The target is a bacterial Dabb family protein.

Target sequence: MIQHIVLFRVKDGTPRELQQKACDRLEGLAGKIPGVRSLKAGLDIGVSGNFDFGLVAELDDQAALDRFSTDAGHLDVAYWILEFREEIAILDIAR

Starting nanobody, numbered sequentially along its chain: QVQLVESGGGLVQAGGSLRLSCAASGSISDVLNMGWYRQAPGKQRELVAAIANNGFIVYADSVKGRFTISRDNAKNTVYLQMNSLKPGDTAVYYCNLDPRQSGVYRAYWGQGTQVTVSS

A model of the two together, with the target as the first chain:
């Protein structure tokens, strides 16, 4: 099992409501991609210097990670997030 | 570093066509997502079209059927053919390159090209 962790930093001035919508759309991918067991996303509590929001996905294996990375629904959300996203950080943990 | 240069913008009458080009230069990986975003005065930047390394394409609803994105991987160039232009398409159009890499990364943006559609 792979725990897939993604952190997002957004453009200064990006509304909190838009960031919450991003979290909601990311969570909506759960159950639509084979091998994605769960996906949780949420806003940072507001610590200066932290990333702005992030997700944790529980994936069956490398094949599930590959399906997630290339999924049409995921790419649609990712291209939309890029309207206000600047940096992204990725960590994949074997479990 | 990656540099992006847009060209092909200008003034056009409603119903007309323009073709935008964006050439990427510099240190570029094989895993590239490229796209076009636009920003009109007083509005947020919005997605117009994007094309993934695997060929998957996304269009904004407002441009479907009128705009076509394509890429030439040998030239690291993305194109936007814009047909049936409307005054509402008036904006600065930005080329984007979003590398798909592990670790920490950011997207690259061009400086933009103005498209003005007159009534």
């Amino acid at each position: 099992m792979i725990q897939h962790i993604v952190l997002f930093r957004v453009k200064d001035g990006t509304p909190r409501e838009l960031q919450q919508k991003a979290c909601d759309r990311l969570e909506g991918l759960a159950g639509k991609i084979p091998g994605v067991r769960s996906l949780k996303a949420g806003l940072d509590i507001g610590v200066s210097g932290n990333f702005d929001f992030g997700l944790v996905a529980e994936l069956d294996d490398q094949a599930a990670l590959d399906r997630f990375s290339t999924d049409a629904g995921h790419l649609d959300v990712a291209y939309w997030i890029l309207e206000f996203r600047e940096e992204i950080a990725i960590l994949d943990i074997a479990r | 570093q990656v540099q992006l240069v847009e060209s092909g913008g200008g003034l056009v009458q409603a119903g007309g066509s323009l073709r935008l080009s964006c050439a990427a230069s510099g240190s570029i990986s094989d895993v590239l997502n490229m796209g076009w975003y636009r920003q009109a005065p007083g509005k947020q930047r919005e997605l117009v079209a994007a094309i993934a390394n695997n060929g998957f394409i996304v269009y904004a609803d407002s441009v479907k059927g009128r705009f076509t994105i394509s890429r030439d991987n040998a030239k690291n160039t993305v194109y936007l053919q814009m047909n049936s232009l409307k005054p509402g398409d008036t904006a600065v159009y930005y080329c984007n390159l979003d590398p798909r890499q592990s670790g920490v990364y950011r997207a690259y943006w061009g400086q933009g090209t103005q498209v003005t559609v007159s009534s």

The structures and outcomes we discuss are all computed predictions, not measurements.

## Design 1

We begin in the nanobody's CDR3, with Tyr105 to Arg and Arg106 to Lys. Tyr105 packs and pairs backbones with target Ile88, while Arg106 rests on target Glu87. Relative to the starting design, this makes a poorer predicted binder. Both positions keep those contacts, but binder Asp98 and Ala107 lose target Leu82, suggesting looser packing nearby.

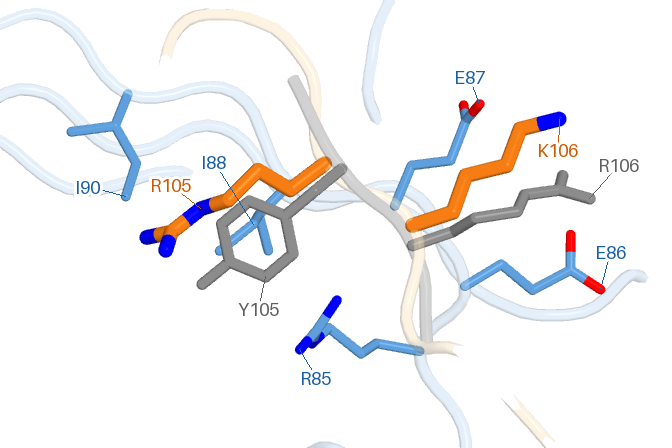
Tyr105 to Arg and Arg106 to Lys are shown near target Glu87 and Ile88, with old side chains gray, new ones orange and target residues blue. Dashes in these pictures mark polar contacts in a single prediction; the description keeps to bonds found in a majority of the models.

## Design 2

Next come Asn54 to Gly in CDR2, where Asn grazes target Thr70, and Tyr105 to Lys, opposite target Ile88. The variant is predicted to bind much less strongly than the starting design. No reliable pose emerges, so we have no contacts to explain why.

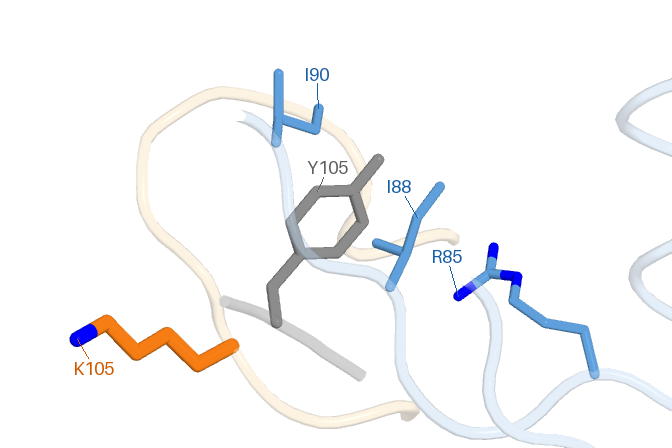
Tyr105 to Lys is laid onto the earlier pose beside target Arg85, Ile88 and Ile90.

## Design 3

Take Val58 to Thr, at a CDR2 position lying against target Tyr79. If we make this substitution, the nanobody is expected to bind far worse. Thr still touches Tyr79, but it trades a methyl for a hydroxyl, which probably suits that aromatic surface poorly.

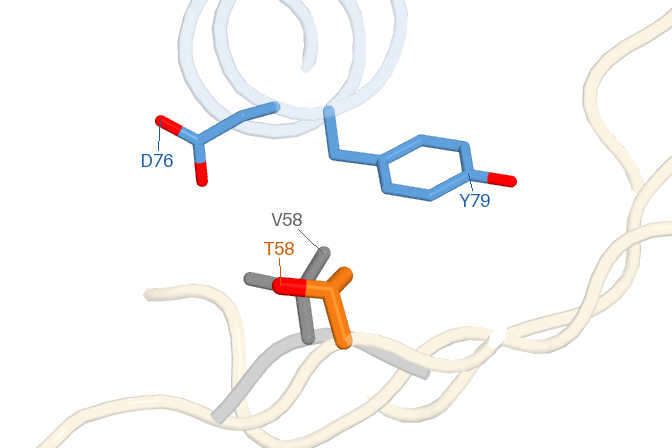
Val58 to Thr is shown with target Asp76 and Tyr79.

## Design 4

Here we combine Asn54 to Gly, Gly103 to Glu and Tyr105 to Asn. Asn54 brushes target Thr70, while Gly103 and Tyr105 pair backbones with target Ile90 and Ile88. With these, the modelled hold on the target is much weaker. The pose is uncertain, though disturbed strand pairing is one possibility.

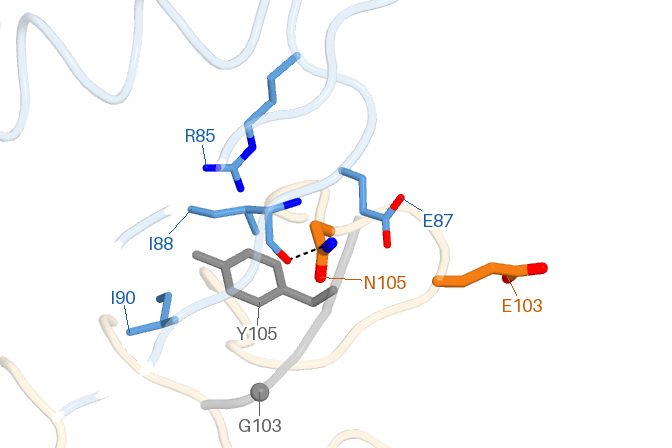
Tyr105 to Asn and Gly103 to Glu appear near target Ile88 and Ile90.

## Design 5

In CDR1 we try Asn33 to Arg, where Asn sits against target Tyr79. This makes a much poorer predicted binder. Arg keeps that contact, and binder Asn54 gains a hydrogen bond to target Thr70's backbone. The contacts leave the loss unexplained, though a long, charged side chain may fit badly here.

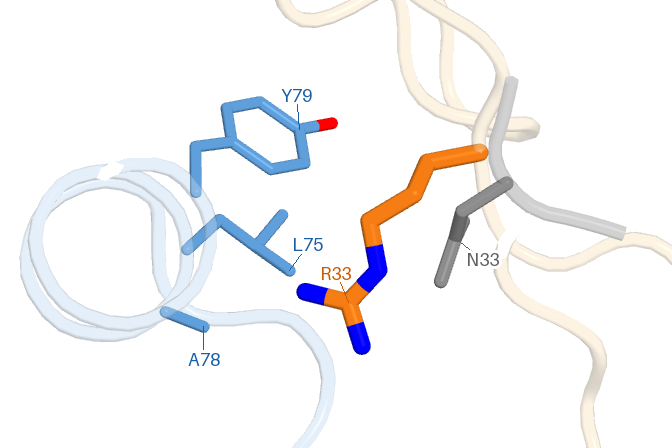
Asn33 to Arg is shown with target Leu75, Ala78 and Tyr79.

## Design 6

Now consider Phe56 to Asn, replacing a CDR2 ring that covers target Ala72 and Leu75. The variant is predicted to bind less strongly than the starting design. Asn gives up that packing and hydrogen-bonds to target Thr70's backbone, apparently a poor exchange for nonpolar contact.

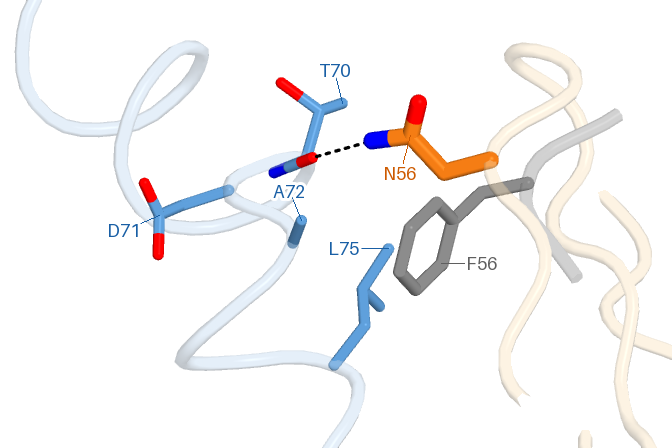
Phe56 to Asn is shown with target Thr70, Ala72 and Leu75.

## Design 7

Val31 to Ala alters a CDR1 residue with no lasting target contact. If we make it, the nanobody is expected to bind better, so it becomes the best design so far. Ala makes no steady contact either, but framework Arg45 no longer sits near target Lys11. Relief of that repulsion might help, though any effect is indirect.

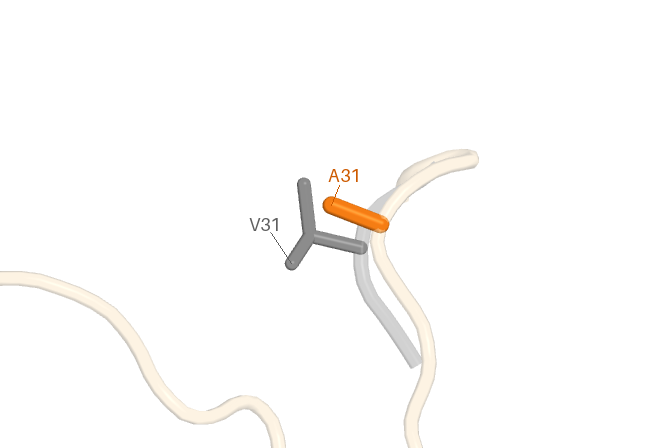
Val31 to Ala is shown, with no target residue close enough to draw.

## Design 8

Keeping Ala31, we try Phe56 to Tyr and Ala107 to Phe. Phe56 contacts target Ala72 and Leu75, and Ala107, in CDR3, contacts target Leu82. With these, the predicted grip is much weaker. Tyr adds a hydrogen bond to target Asp76 and Phe reaches target Arg85, but binder Asp98 loses its salt bridge to that arginine. The added bulk may disrupt the pairing.

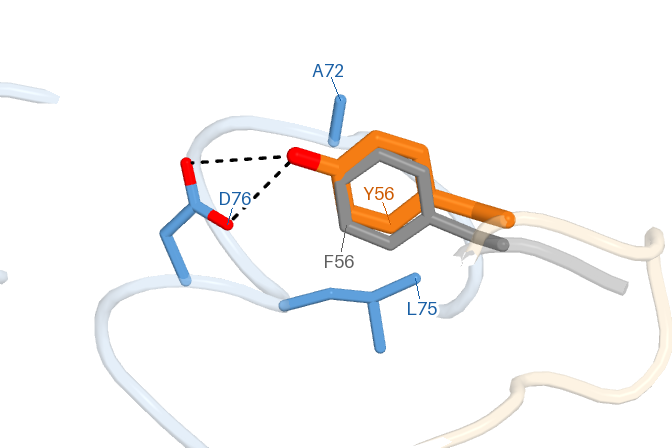
Phe56 to Tyr is shown with target Ala72, Leu75 and Asp76.

## Design 9

Phe56 to Gly removes the side chain lying over target Ala72 and Leu75. Relative to the best design so far, it makes a poorer predicted binder. Gly hardly reaches Leu75, and although binder Val58 picks up that contact, the patch seems to need a nonpolar side chain at 56.

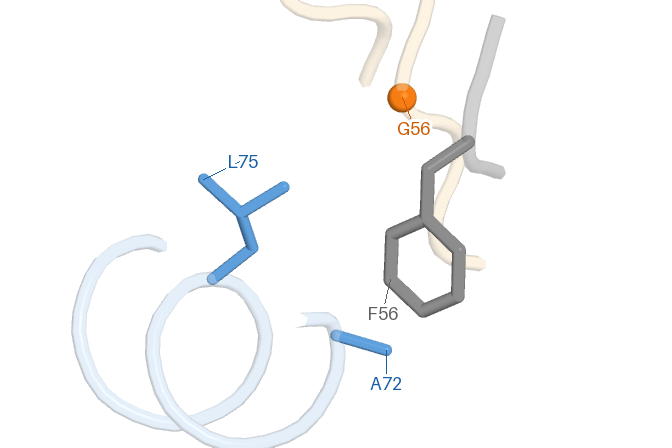
Phe56 to Gly is shown with target Ala72 and Leu75.

## Design 10

We combine Ala52 to Gly, Phe56 to Tyr and Tyr105 to Val. Ala52's backbone hydrogen-bonds to target Tyr79, Phe56 covers target Ala72 and Leu75, and Tyr105 meets target Ile88. The variant is modelled to bind less strongly. The backbone bonds survive and Tyr56 bonds to target Asp76, but Val105 does not pack against Ile88. Binder Val104 and Ala107 also lose contacts, so thinner CDR3 packing may be responsible.

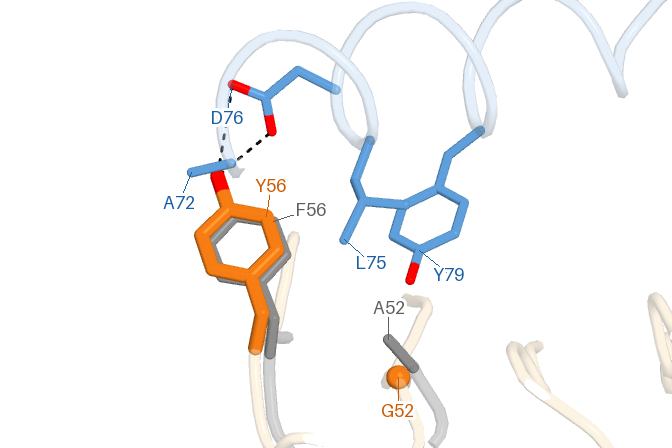
Phe56 to Tyr and Ala52 to Gly appear with target Leu75, Asp76 and Tyr79.

## Design 11

Next are Val58 to Ile, Gln101 to Ala and Arg106 to Ser. Val58 touches target Tyr79, Gln101 skims target Ile90, and Arg106 lies on target Glu87 while salt-bridging target Glu86. If we make all three, binding is expected to worsen. Ile adds contact with target Asp76 and Ala still skims Ile90, but Ser scarcely reaches either glutamate. The missing charge pair is a plausible cause.

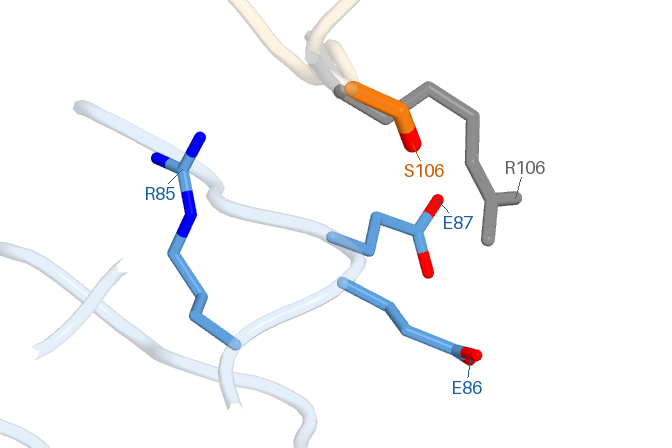
Arg106 to Ser is shown with target Glu86 and Glu87.

## Design 12

Val58 to Phe and Gly103 to Phe replace residues that meet target Tyr79 and the backbone of target Ile90, respectively. With both, the computed hold is far weaker. No dependable pose is found, so crowding by either ring remains a guess.

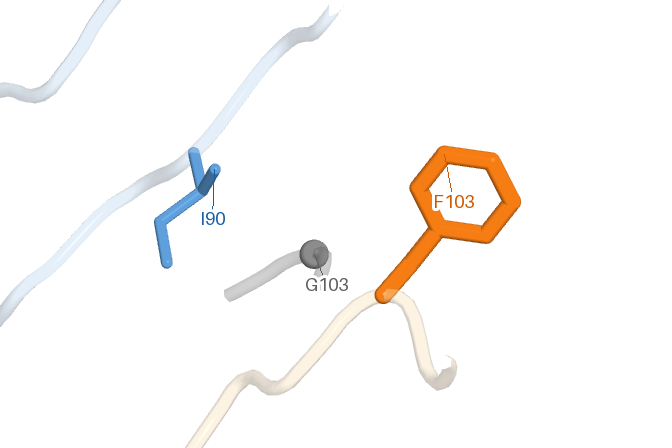
Gly103 to Phe is shown with target Ile90.

## Design 13

Within CDR3 we try Asp98 to Ser, Arg100 to Ser and Tyr105 to Trp. Asp98 touches target Leu82 and salt-bridges target Arg85, Arg100 grazes the target helix around Leu75, and Tyr105 meets target Ile88. Together these make a much poorer predicted binder. Trp extends its packing to target Ile90, but Ser100 has no steady contact, and the salt bridges from binder positions 98 and 106 disappear. Those losses probably outweigh the extra packing.

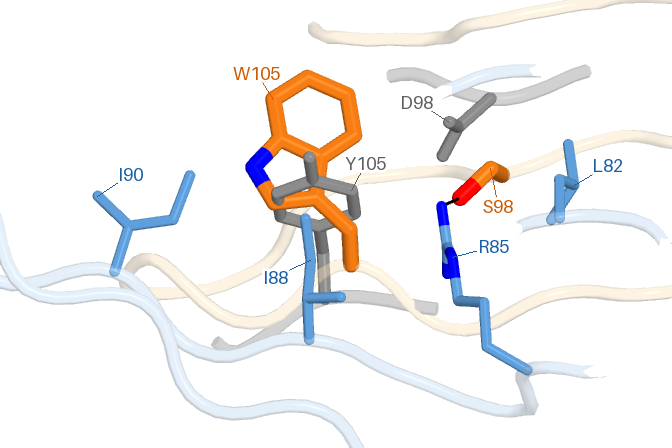
Tyr105 to Trp and Asp98 to Ser appear with target Arg85, Ile88 and Ile90.

## Design 14

Gln101 to Glu and Ser102 to Gly change CDR3 residues that only brush target Ile90. The variant is predicted to bind more strongly, and we carry both forward. Neither new residue keeps a steady contact, but binder Leu32 now meets target Ile88 and Ile90, and binder Asn33 packs against target Tyr79. Some framework contacts with target Leu82 and Glu83 go. A reshaped loop may let CDR1 settle closer.

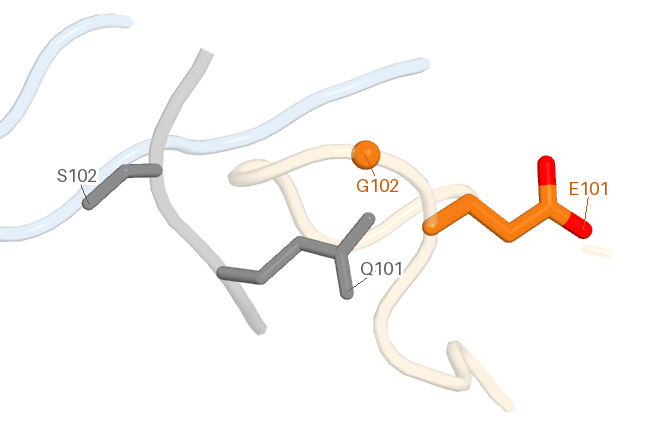
Gln101 to Glu and Ser102 to Gly are shown with the old binder laid onto the new pose and no target residue close enough to draw.

## Design 15

Now come Ser29 to Ala, Phe56 to Val and Arg100 to Tyr. Only Phe56 has steady contacts, now with target Thr70 and Leu75. If we make these, the nanobody is expected to bind better, and all three are kept. Val preserves both contacts, while Ala29 and Tyr100 make no lasting ones. A compact nonpolar group seems sufficient at 56, but the contacts do not reveal which substitution helps.

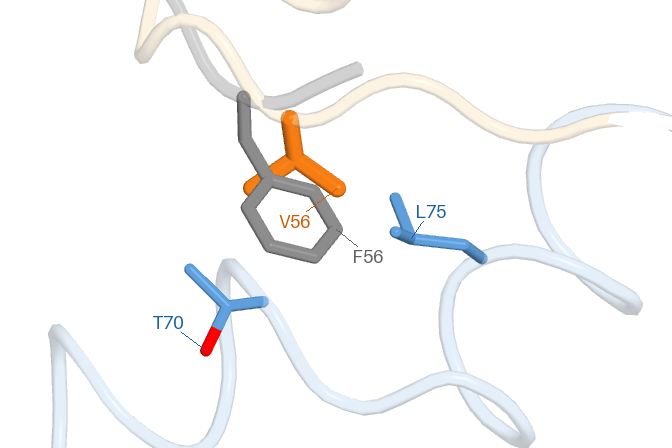
Phe56 to Val is shown with target Thr70 and Leu75.

## Design 16

Ala52 to Ile enlarges a CDR2 residue that now just brushes target Tyr79. With it, the modelled grip is weaker than in the best design so far. Ile reaches target Thr70 and Leu75, but binder Val58 loses target Tyr79, suggesting that the bulk displaces useful packing.

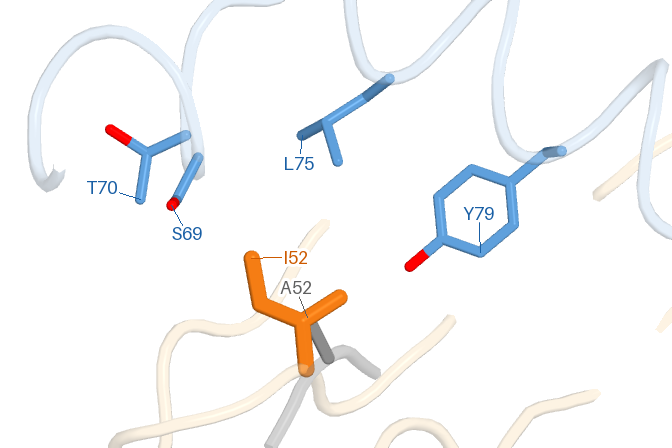
Ala52 to Ile is shown with target Thr70, Leu75 and Tyr79.

## Design 17

We combine Asn54 to His, Asp98 to Asn and Tyr105 to Arg. Asn54 skims target Ser69 and Thr70, Asp98 salt-bridges target Arg85, and Tyr105 lies along target Ile88 and Ile90. The result is a far poorer predicted binder. The pose shifts, leaving His54 without steady contact, Asn98 on target Tyr79 and Arg105 on target Leu82. Losing the salt bridge and the backbone pairing with Ile88 probably unseats CDR3.

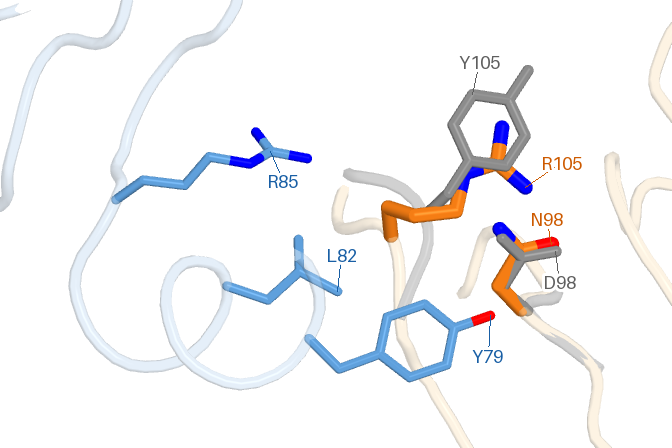
Tyr105 to Arg and Asp98 to Asn appear near target Tyr79, Leu82 and Arg85, with the old binder laid onto the new pose.

## Design 18

Consider Val56 to Ile, Val104 to Lys and Arg106 to Tyr. Val56 touches target Thr70 and Leu75, Val104 touches target Phe51 and Glu87, and Arg106 salt-bridges that glutamate. The variant is predicted to bind much less strongly. Ile loses Leu75, and Tyr keeps only packing with Glu87. Lys takes over the salt bridge but sits near positively charged target Arg9. Any of these could contribute.

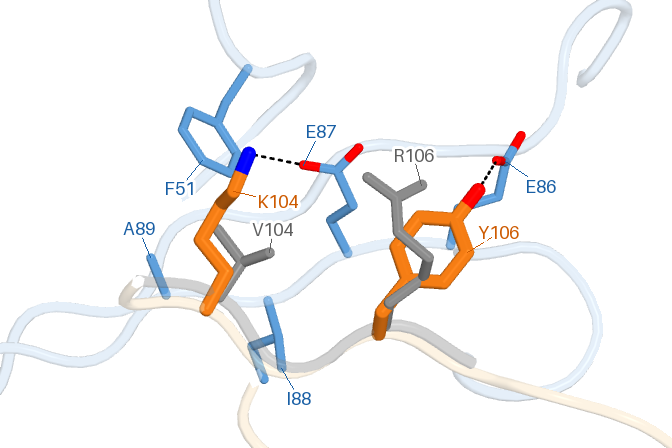
Val104 to Lys and Arg106 to Tyr appear with target Phe51, Glu86 and Glu87.

## What the predictions favor

The best overall is design 15, carrying Ala29, Ala31, Val56, Tyr100, Glu101 and Gly102. It has a confidently modelled interface and is predicted to bind far better than the start.

Its sequence: QVQLVESGGGLVQAGGSLRLSCAASGSIADALNMGWYRQAPGKQRELVAAIANNGVIVYADSVKGRFTISRDNAKNTVYLQMNSLKPGDTAVYYCNLDPYEGGVYRAYWGQGTQVTVSS

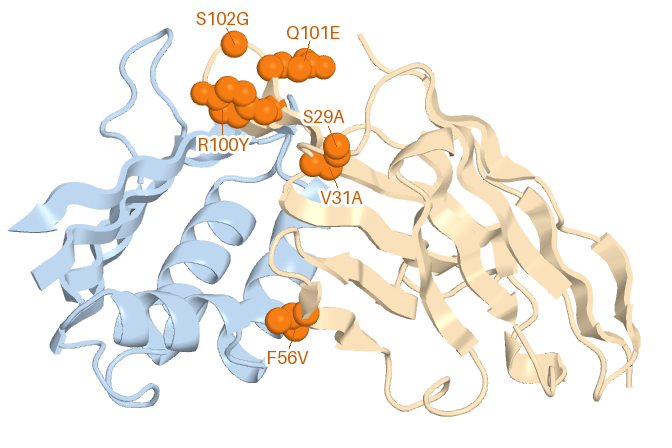
The whole final complex shows the target in pale blue, the binder in pale orange and the side chains that differ from the start as orange spheres.

The predictions favor mostly nonpolar cover over the target's helical face. Binder Leu47, Ala50 and Val58 surround target Tyr79, Val56 covers target Leu75, and Trp109 meets target Leu82. Binder Asn33 and Tyr37 add hydrogen bonds to Tyr79.

Along the target's strand, they favor backbone pairing from binder positions 105 and 107, an aromatic Tyr105 against target Ile88 and Ile90, and a nonpolar Val104 by target Phe51. Binder Asp98 and Arg106 supply charges complementary to target Arg85 and Glu87. These CDR3 preferences are less certain, because they rest on contacts and combined substitutions.

The single substitutions argue against Arg at binder position 33, bulk at 52, Asn or Gly at 56, and a hydroxyl at 58. The predicted gains come with keeping the core contacts and changing mainly the loop residues around them.